The binder covers a surface of the target, a bacterial DUF4143 domain-containing protein, where helices studded with leucines and arginines lie beside a strand rich in aromatic side chains.

Target sequence: MFDLGVINALCRRLEAEPVRGTNLYGRLFERFIILEIYRLNRYSEKDWPMFYWRTSQGAEVDIVLETRREILGVEIKSKGQIRPSDLRGLYSFLGDYKGSRGICITTSDRPYEVNGIECLPWQEFFQKFFP

Starting design, a 94-residue minibinder: ELRAIIEWLRETAEIIKNSKHGKKPKKDHKALKPPFNSKDFLADLLLIFVAIIAINNDDDNIEEKVEEAEKIAENDDPETIKDIFEKLLEKFEQ

Structure prediction before any mutation:
Amino acid sequence: MFDLGVINALCRRLEAEPVRGTNLYGRLFERFIILEIYRLNRYSEKDWPMFYWRTSQGAEVDIVLETRREILGVEIKSKGQIRPSDLRGLYSFLGDYKGSRGICITTSDRPYEVNGIECLPWQEFFQKFFP
Amino acid sequence: ELRAIIEWLRETAEIIKNSKHGKKPKKDHKALKPPFNSKDFLADLLLIFVAIIAINNDDDNIEEKVEEAEKIAENDDPETIKDIFEKLLEKFEQ
Repeated sequence: MFDLGVINALCRRLEAEPVRGTNLYGRLFERFIILEIYRLNRYSEKDWPMFYWRTSQGAEVDIVLETRREILGVEIKSKGQIRPSDLRGLYSFLGDYKGSRGICITTSDRPYEVNGIECLPWQEFFQKFFP
Repeated sequence: ELRAIIEWLRETAEIIKNSKHGKKPKKDHKALKPPFNSKDFLADLLLIFVAIIAINNDDDNIEEKVEEAEKIAENDDPETIKDIFEKLLEKFEQ
């Protein structure tokens, strides 16, 4: 079914290659996570509407999921150490949508929080929301 | 390992082909942008596949191949992108 190790190996190989002046690893990681969320959302028949969010002032959130219980703002980062500056889009989103929940998908080994935002390893995100 | 990635690509492409996209949000918010449509998903799938092929072939120019795929995805219609993806799958498996 889903093979998390395969994609992790792909992303590590891309990062090790000499990639001139681009953040190719980060771009492919983000695209993969979005595609996998879409795939599992359809496969599980949850069919939560999926959007991205962008204000006129440039605040962005990679994915917004309208679940039955809550609206999730999901940011995707191809690194393990998340700083508050990485989450400015999520903070803006949470301010606009009372009752929403913010999650940052990371490559860390363990979950943690940054100023109230739950930072989850990508494997745990999928296990939690698409068991 | 490589086989598992190819199967993931096939399954994802099939799901995209059989799905309807463009559902409006339940709440009408100005900042919410339309969801990804099937072209956006197919384009992303093509980019990932091209990167996988380049890595598998030990190509020195992975970035250039991904950039070429991005131009195709931006300039061609969804059916053309789908045809390219399927032809690459068939050729790769030979």

Every structure here, and every gain, loss or tie, is a computational estimate rather than a measurement. Each trial swaps binder residues in the current lead, the best design so far, and is judged against it.

Trial 1. Binder P34 only grazes target F51 and Y52. Might the P34R variant be expected to bind more poorly?

Result: No; it is predicted to bind far better and becomes the current lead. R34 makes the backbone hydrogen bond to target Y52 that binder K33 made before. Proline lacks a backbone NH, so replacing it probably lets the strands pair in a better register.

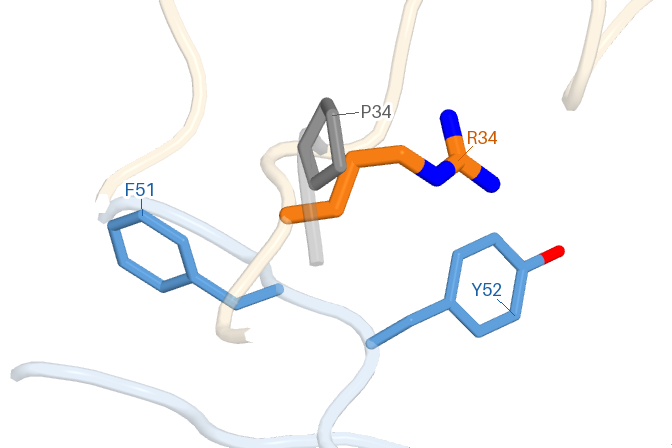
P34R beside target F51 and Y52, with the old side chain gray, the new one orange and target residues blue. Throughout, dashed lines are the polar contacts of just the one model drawn; the discussion ignores those that don't recur across predictions.

Trial 2. Binder K33 touches target F51 and W53 and forms a salt bridge with E66; binder I48 meets target R31 and F32. With K33F and I48L, would you predict a stronger or weaker binder?

Result: Stronger, as modelled, and both swaps are kept. F33 trades the salt bridge for contacts with target V64, I71, F93 and Y97, while L48 lies against target L28 and F32. Filling a hydrophobic pocket plausibly helps, though neither swap is isolated.

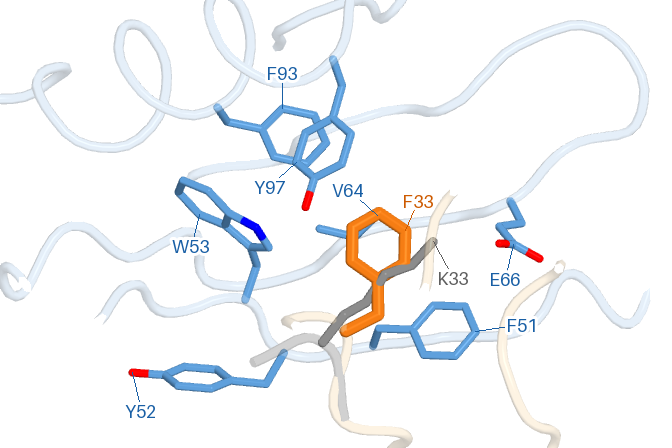
K33F among target F51, W53, V64, E66, F93 and Y97.

Trial 3. Binder loop residue F36 rests on target I34, M50, F51 and Y52. What happens to binding in the F36M variant?

Result: It is predicted to stay put, so the swap is not kept. Methionine retains those contacts and adds target I63, suggesting that either hydrophobic side chain fits.

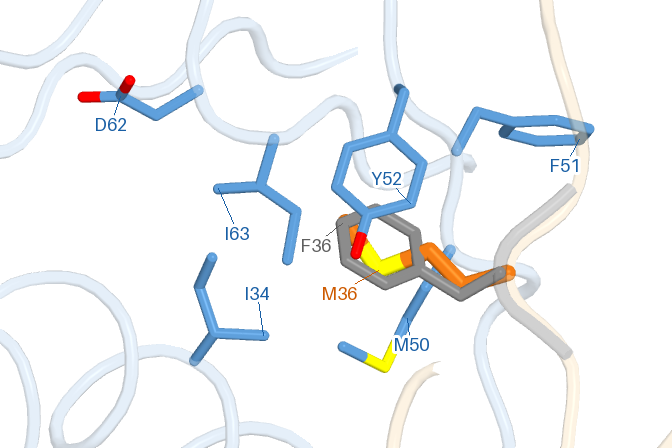
F36M near target I34, M50, Y52 and I63.

Trial 4. Binder L2 touches target R13, binder S19 hydrogen-bonds to target R42, and binder L32 meets target T55. Might L2I, S19L and L32F together be expected to weaken binding?

Result: Yes, poorer binding is expected. I2 loosens from target R13, and L19 exchanges its hydrogen bond for contact with target Y38. These losses may outweigh the new backbone bond from F32 to target R54.

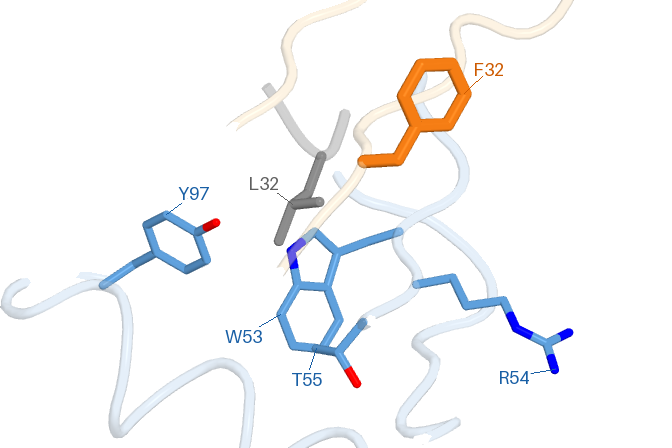
L32F beside target W53, R54 and T55.

Trial 5. Binder W8 nestles among target V6, L10, F32, L35 and R39 and hydrogen-bonds to E36. Binder I16 touches target Y38, and binder R34 pairs with target Y52. Would you predict W8K, I16F and R34M to give a stronger or weaker binder?

Result: Far weaker in the prediction, with no reliable bound arrangement to inspect. Placing lysine in largely hydrophobic surroundings may be costly, but any of the swaps could contribute.

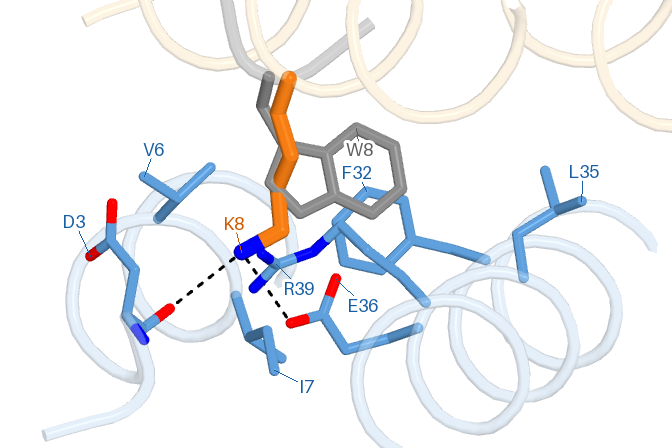
W8K with target V6, F32, L35, E36 and R39.

Trial 6. Binder D44, in the second helix, touches target L35 and forms a salt bridge with target R31. What happens to binding with D44E?

Result: Predicted binding drops sharply. E44 keeps both partners, but binder T12 and S19 lose hydrogen bonds to target R39 and R42. The longer side chain may nudge the binder out of place.

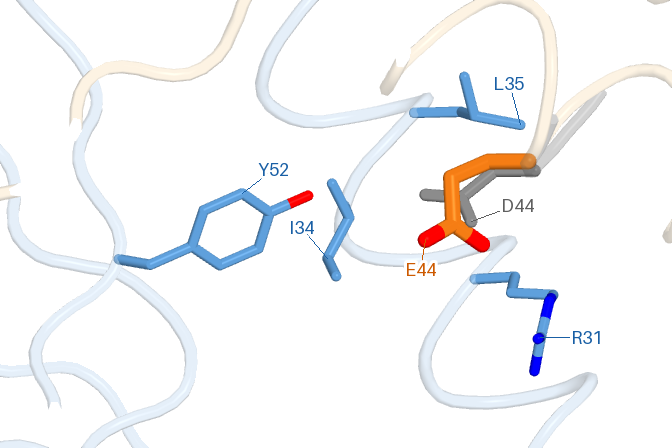
D44E beside target R31 and L35.

Trial 7. Farther along that helix, binder I55 leans on target V19. Might I55N be expected to bind more poorly?

Result: Yes, poorer binding is expected. N55 merely brushes target R13, A16, E17 and P18, so lost hydrophobic packing is a plausible cause.

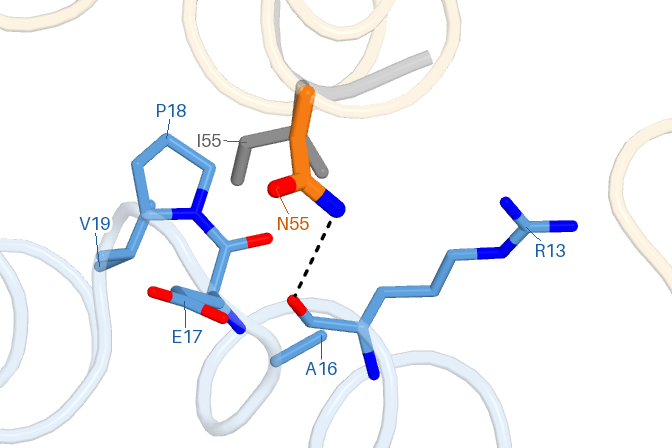
I55N near target R13, E17 and V19.

Trial 8. Binder A51, on the same helix, touches target L28. If A51I were made, would you predict a stronger or weaker binder?

Result: Weaker, as computed, although I51 also reaches target L24. The contacts do not explain this; space may be tight.

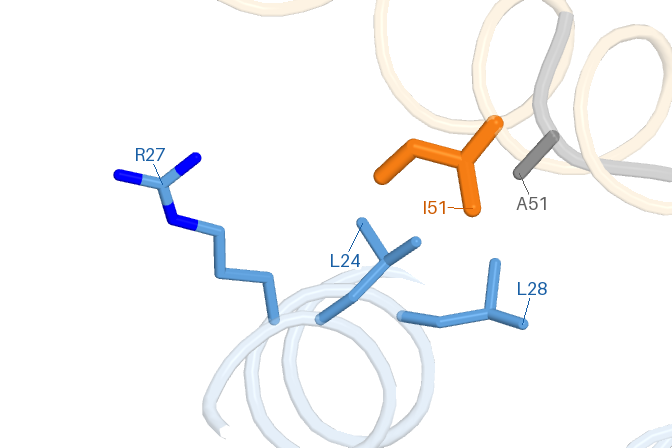
A51I facing target L24, R27 and L28.

Trial 9. Binder F33 sits among target F51, W53, V64, I71, F93 and Y97. What happens to binding with F33H?

Result: It is predicted to go down. H33 retains only target F51 and W53; a smaller, more polar ring probably suits this pocket less well.

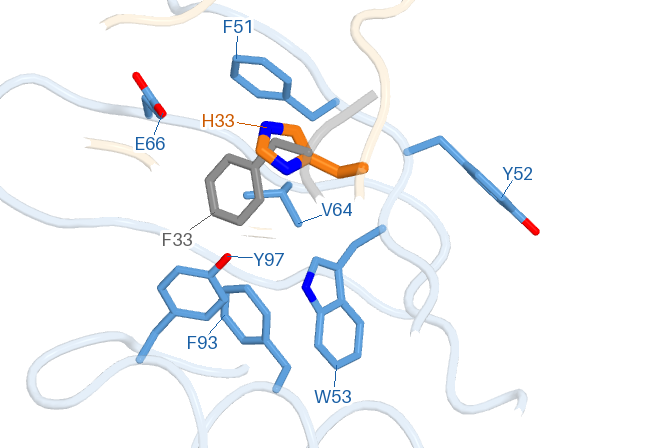
F33H among target F51, W53, V64 and F93.

Trial 10. Starting again from binder F33 in that pocket, might F33N be expected to bind more poorly?

Result: Yes, weaker binding is predicted. N33 touches only target Y52, apparently because a small polar amide has little to hold it in the pocket.

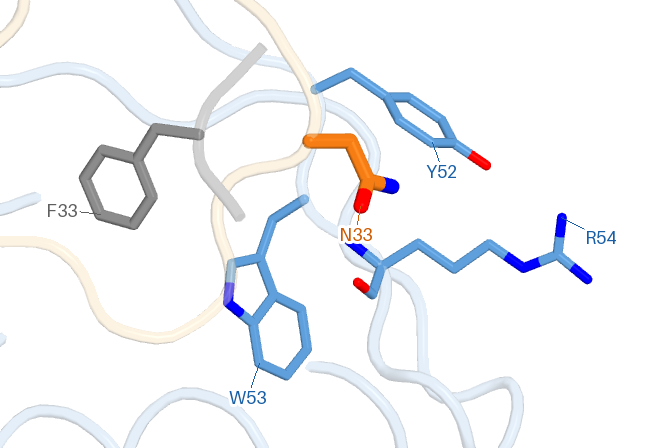
F33N near target Y52, W53 and R54, with the old binder laid onto the new pose.

Trial 11. Binder R34 pairs with target Y52, while binder L45 and L47 touch target L35 and R31 respectively. With R34K, L45F and L47F, would you predict a stronger or weaker binder?

Result: Much weaker, as modelled. Those contacts survive and F47 adds target L24, R27 and L28, but binder E11 and T12 lose hydrogen bonds to target Y43 and R39. The added bulk may shift the helices, though no single swap can be blamed.

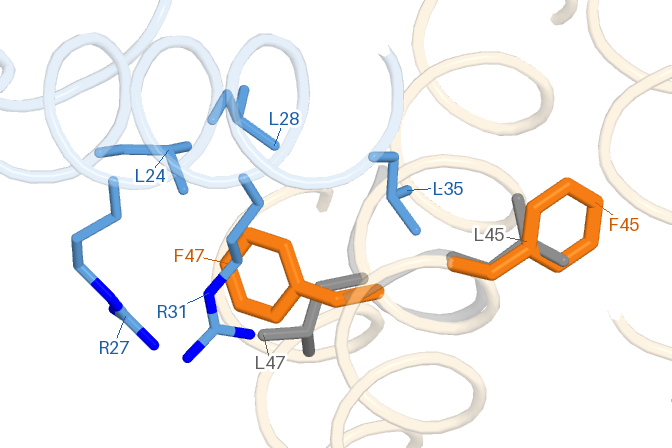
L47F and L45F against target L24, R27, L28, R31 and L35.

Trial 12. The ring of binder F33 spans the target pocket from F51 to F93. What happens to binding with F33I?

Result: It is expected to fall. I33 keeps target F51, W53 and Y97 but misses V64, I71 and F93, suggesting that size and shape matter alongside hydrophobicity.

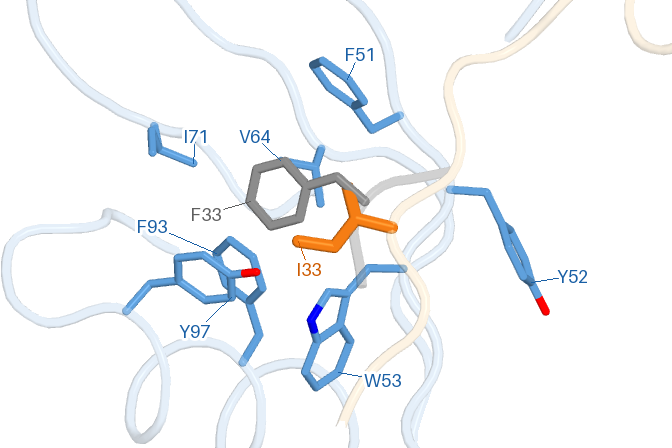
F33I among target F51, W53, V64, I71, F93 and Y97.

Trial 13. Binder E1 forms a salt bridge with target R12; binder I15 touches target Y38, R42 and Y43; binder F36 rests on target I34 and M50 through Y52. Might E1S, I15L and F36M together be expected to weaken binding?

Result: No; better binding is predicted, and all three enter the current lead. S1 loses the salt bridge, L15 gains target R39 and a backbone hydrogen bond to target R42, and M36 adds target I63. F36M alone is neutral, so the gain probably involves the other swaps or the combination.

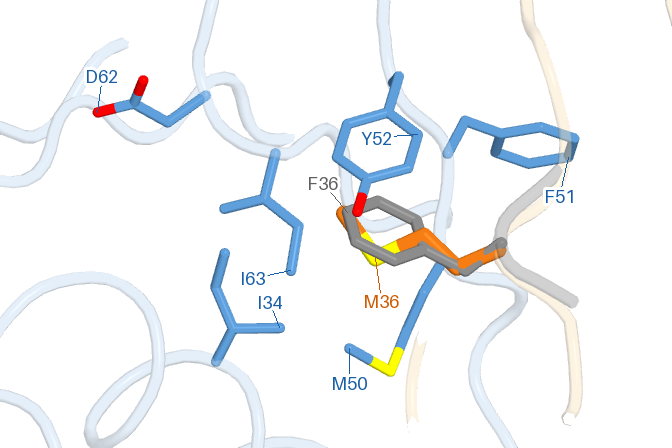
F36M beside target I34, M50, F51 and I63.

Trial 14. Binder N18 skims target R42, and binder D44 engages target R31 and L35. With N18S and D44E, would you predict a stronger or weaker binder?

Result: Weaker, by prediction. Both positions keep their partners, but binder L48 loses target L28. Given trial 6, D44E is the likelier cause.

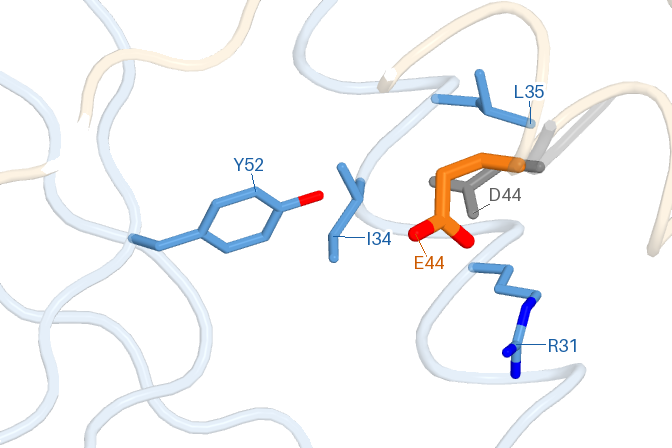
D44E near target R31, I34 and L35.

Trial 15. Binder W8 contacts target V6, F32, L35, E36 and R39, while binder K30 has no lasting partner. What happens to binding with W8Q and K30L?

Result: It is predicted to stay put, and neither swap is kept. Q8 hydrogen-bonds to the backbone of target M1 and D3, and L30 reaches target I71 and Y97. These gains may offset losing the tryptophan.

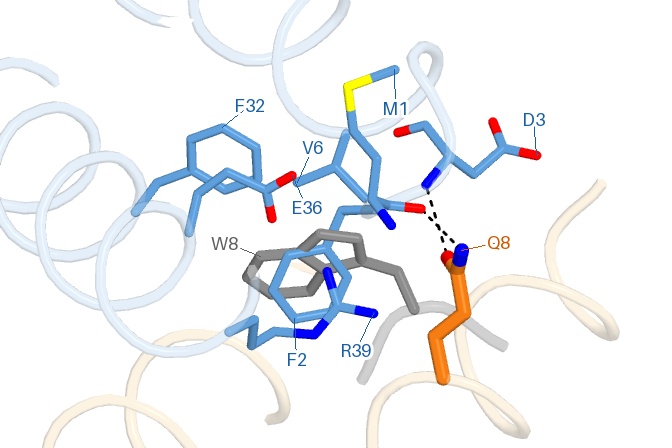
W8Q with target M1, D3, F32 and E36.

Trial 16. Binder S1 and A4 lightly brush target A9 and V6 respectively, and binder D44 pairs with target R31. Might S1D, A4I and D44E together be expected to weaken binding?

Result: Yes, poorer binding is expected. D1 gains a salt bridge to target R12 and I4 settles on target V6, but binder M36 loses target I34. E44 keeps its contacts yet is again the main suspect.

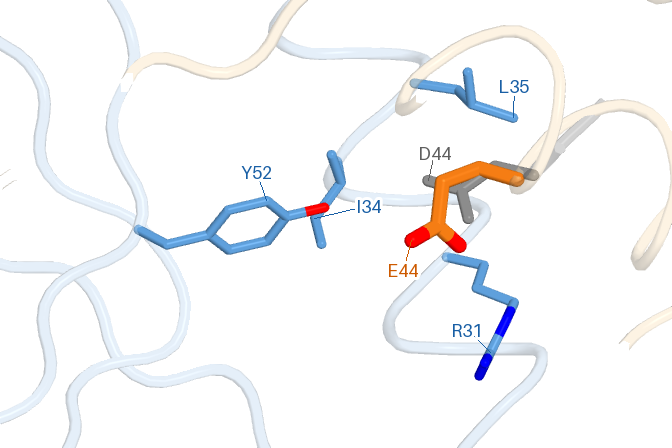
D44E alongside target R31, L35 and Y52.

The best design comes from trial 13. It carries E1S, I15L, K33F, P34R, F36M and I48L, and is predicted to bind far better than the start.

Final sequence: SLRAIIEWLRETAELIKNSKHGKKPKKDHKALFRPMNSKDFLADLLLLFVAIIAINNDDDNIEEKVEEAEKIAENDDPETIKDIFEKLLEKFEQ

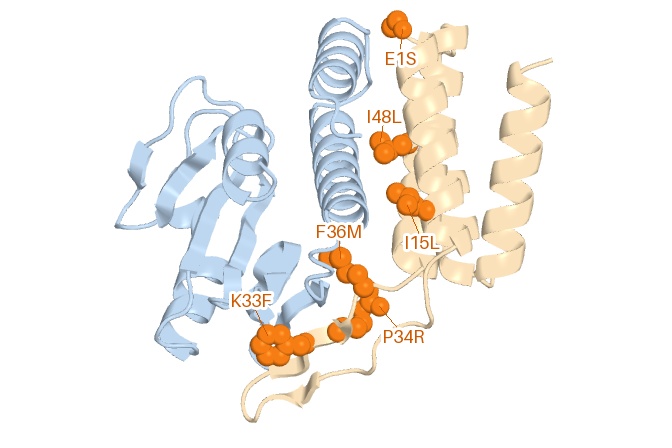
The final complex, with the target pale blue, the binder pale orange and changed side chains as orange spheres.

Along the target's strand, the predictions favor a backbone at binder position 34 that can pair with target Y52, flanked by phenylalanine at 33 and methionine or phenylalanine at 36. Against the target's helices, they favor a binder with short, acidic D44 beside target R31, small A51 and hydrophobic I55. Binder W8, L15, F41 and L48 supply further packing, though their separate contributions are untested. The predictions argue against proline at binder position 34, smaller or polar residues at 33, glutamate at 44 and extra bulk at 51, and less certainly at 45 and 47, even when that bulk adds contacts.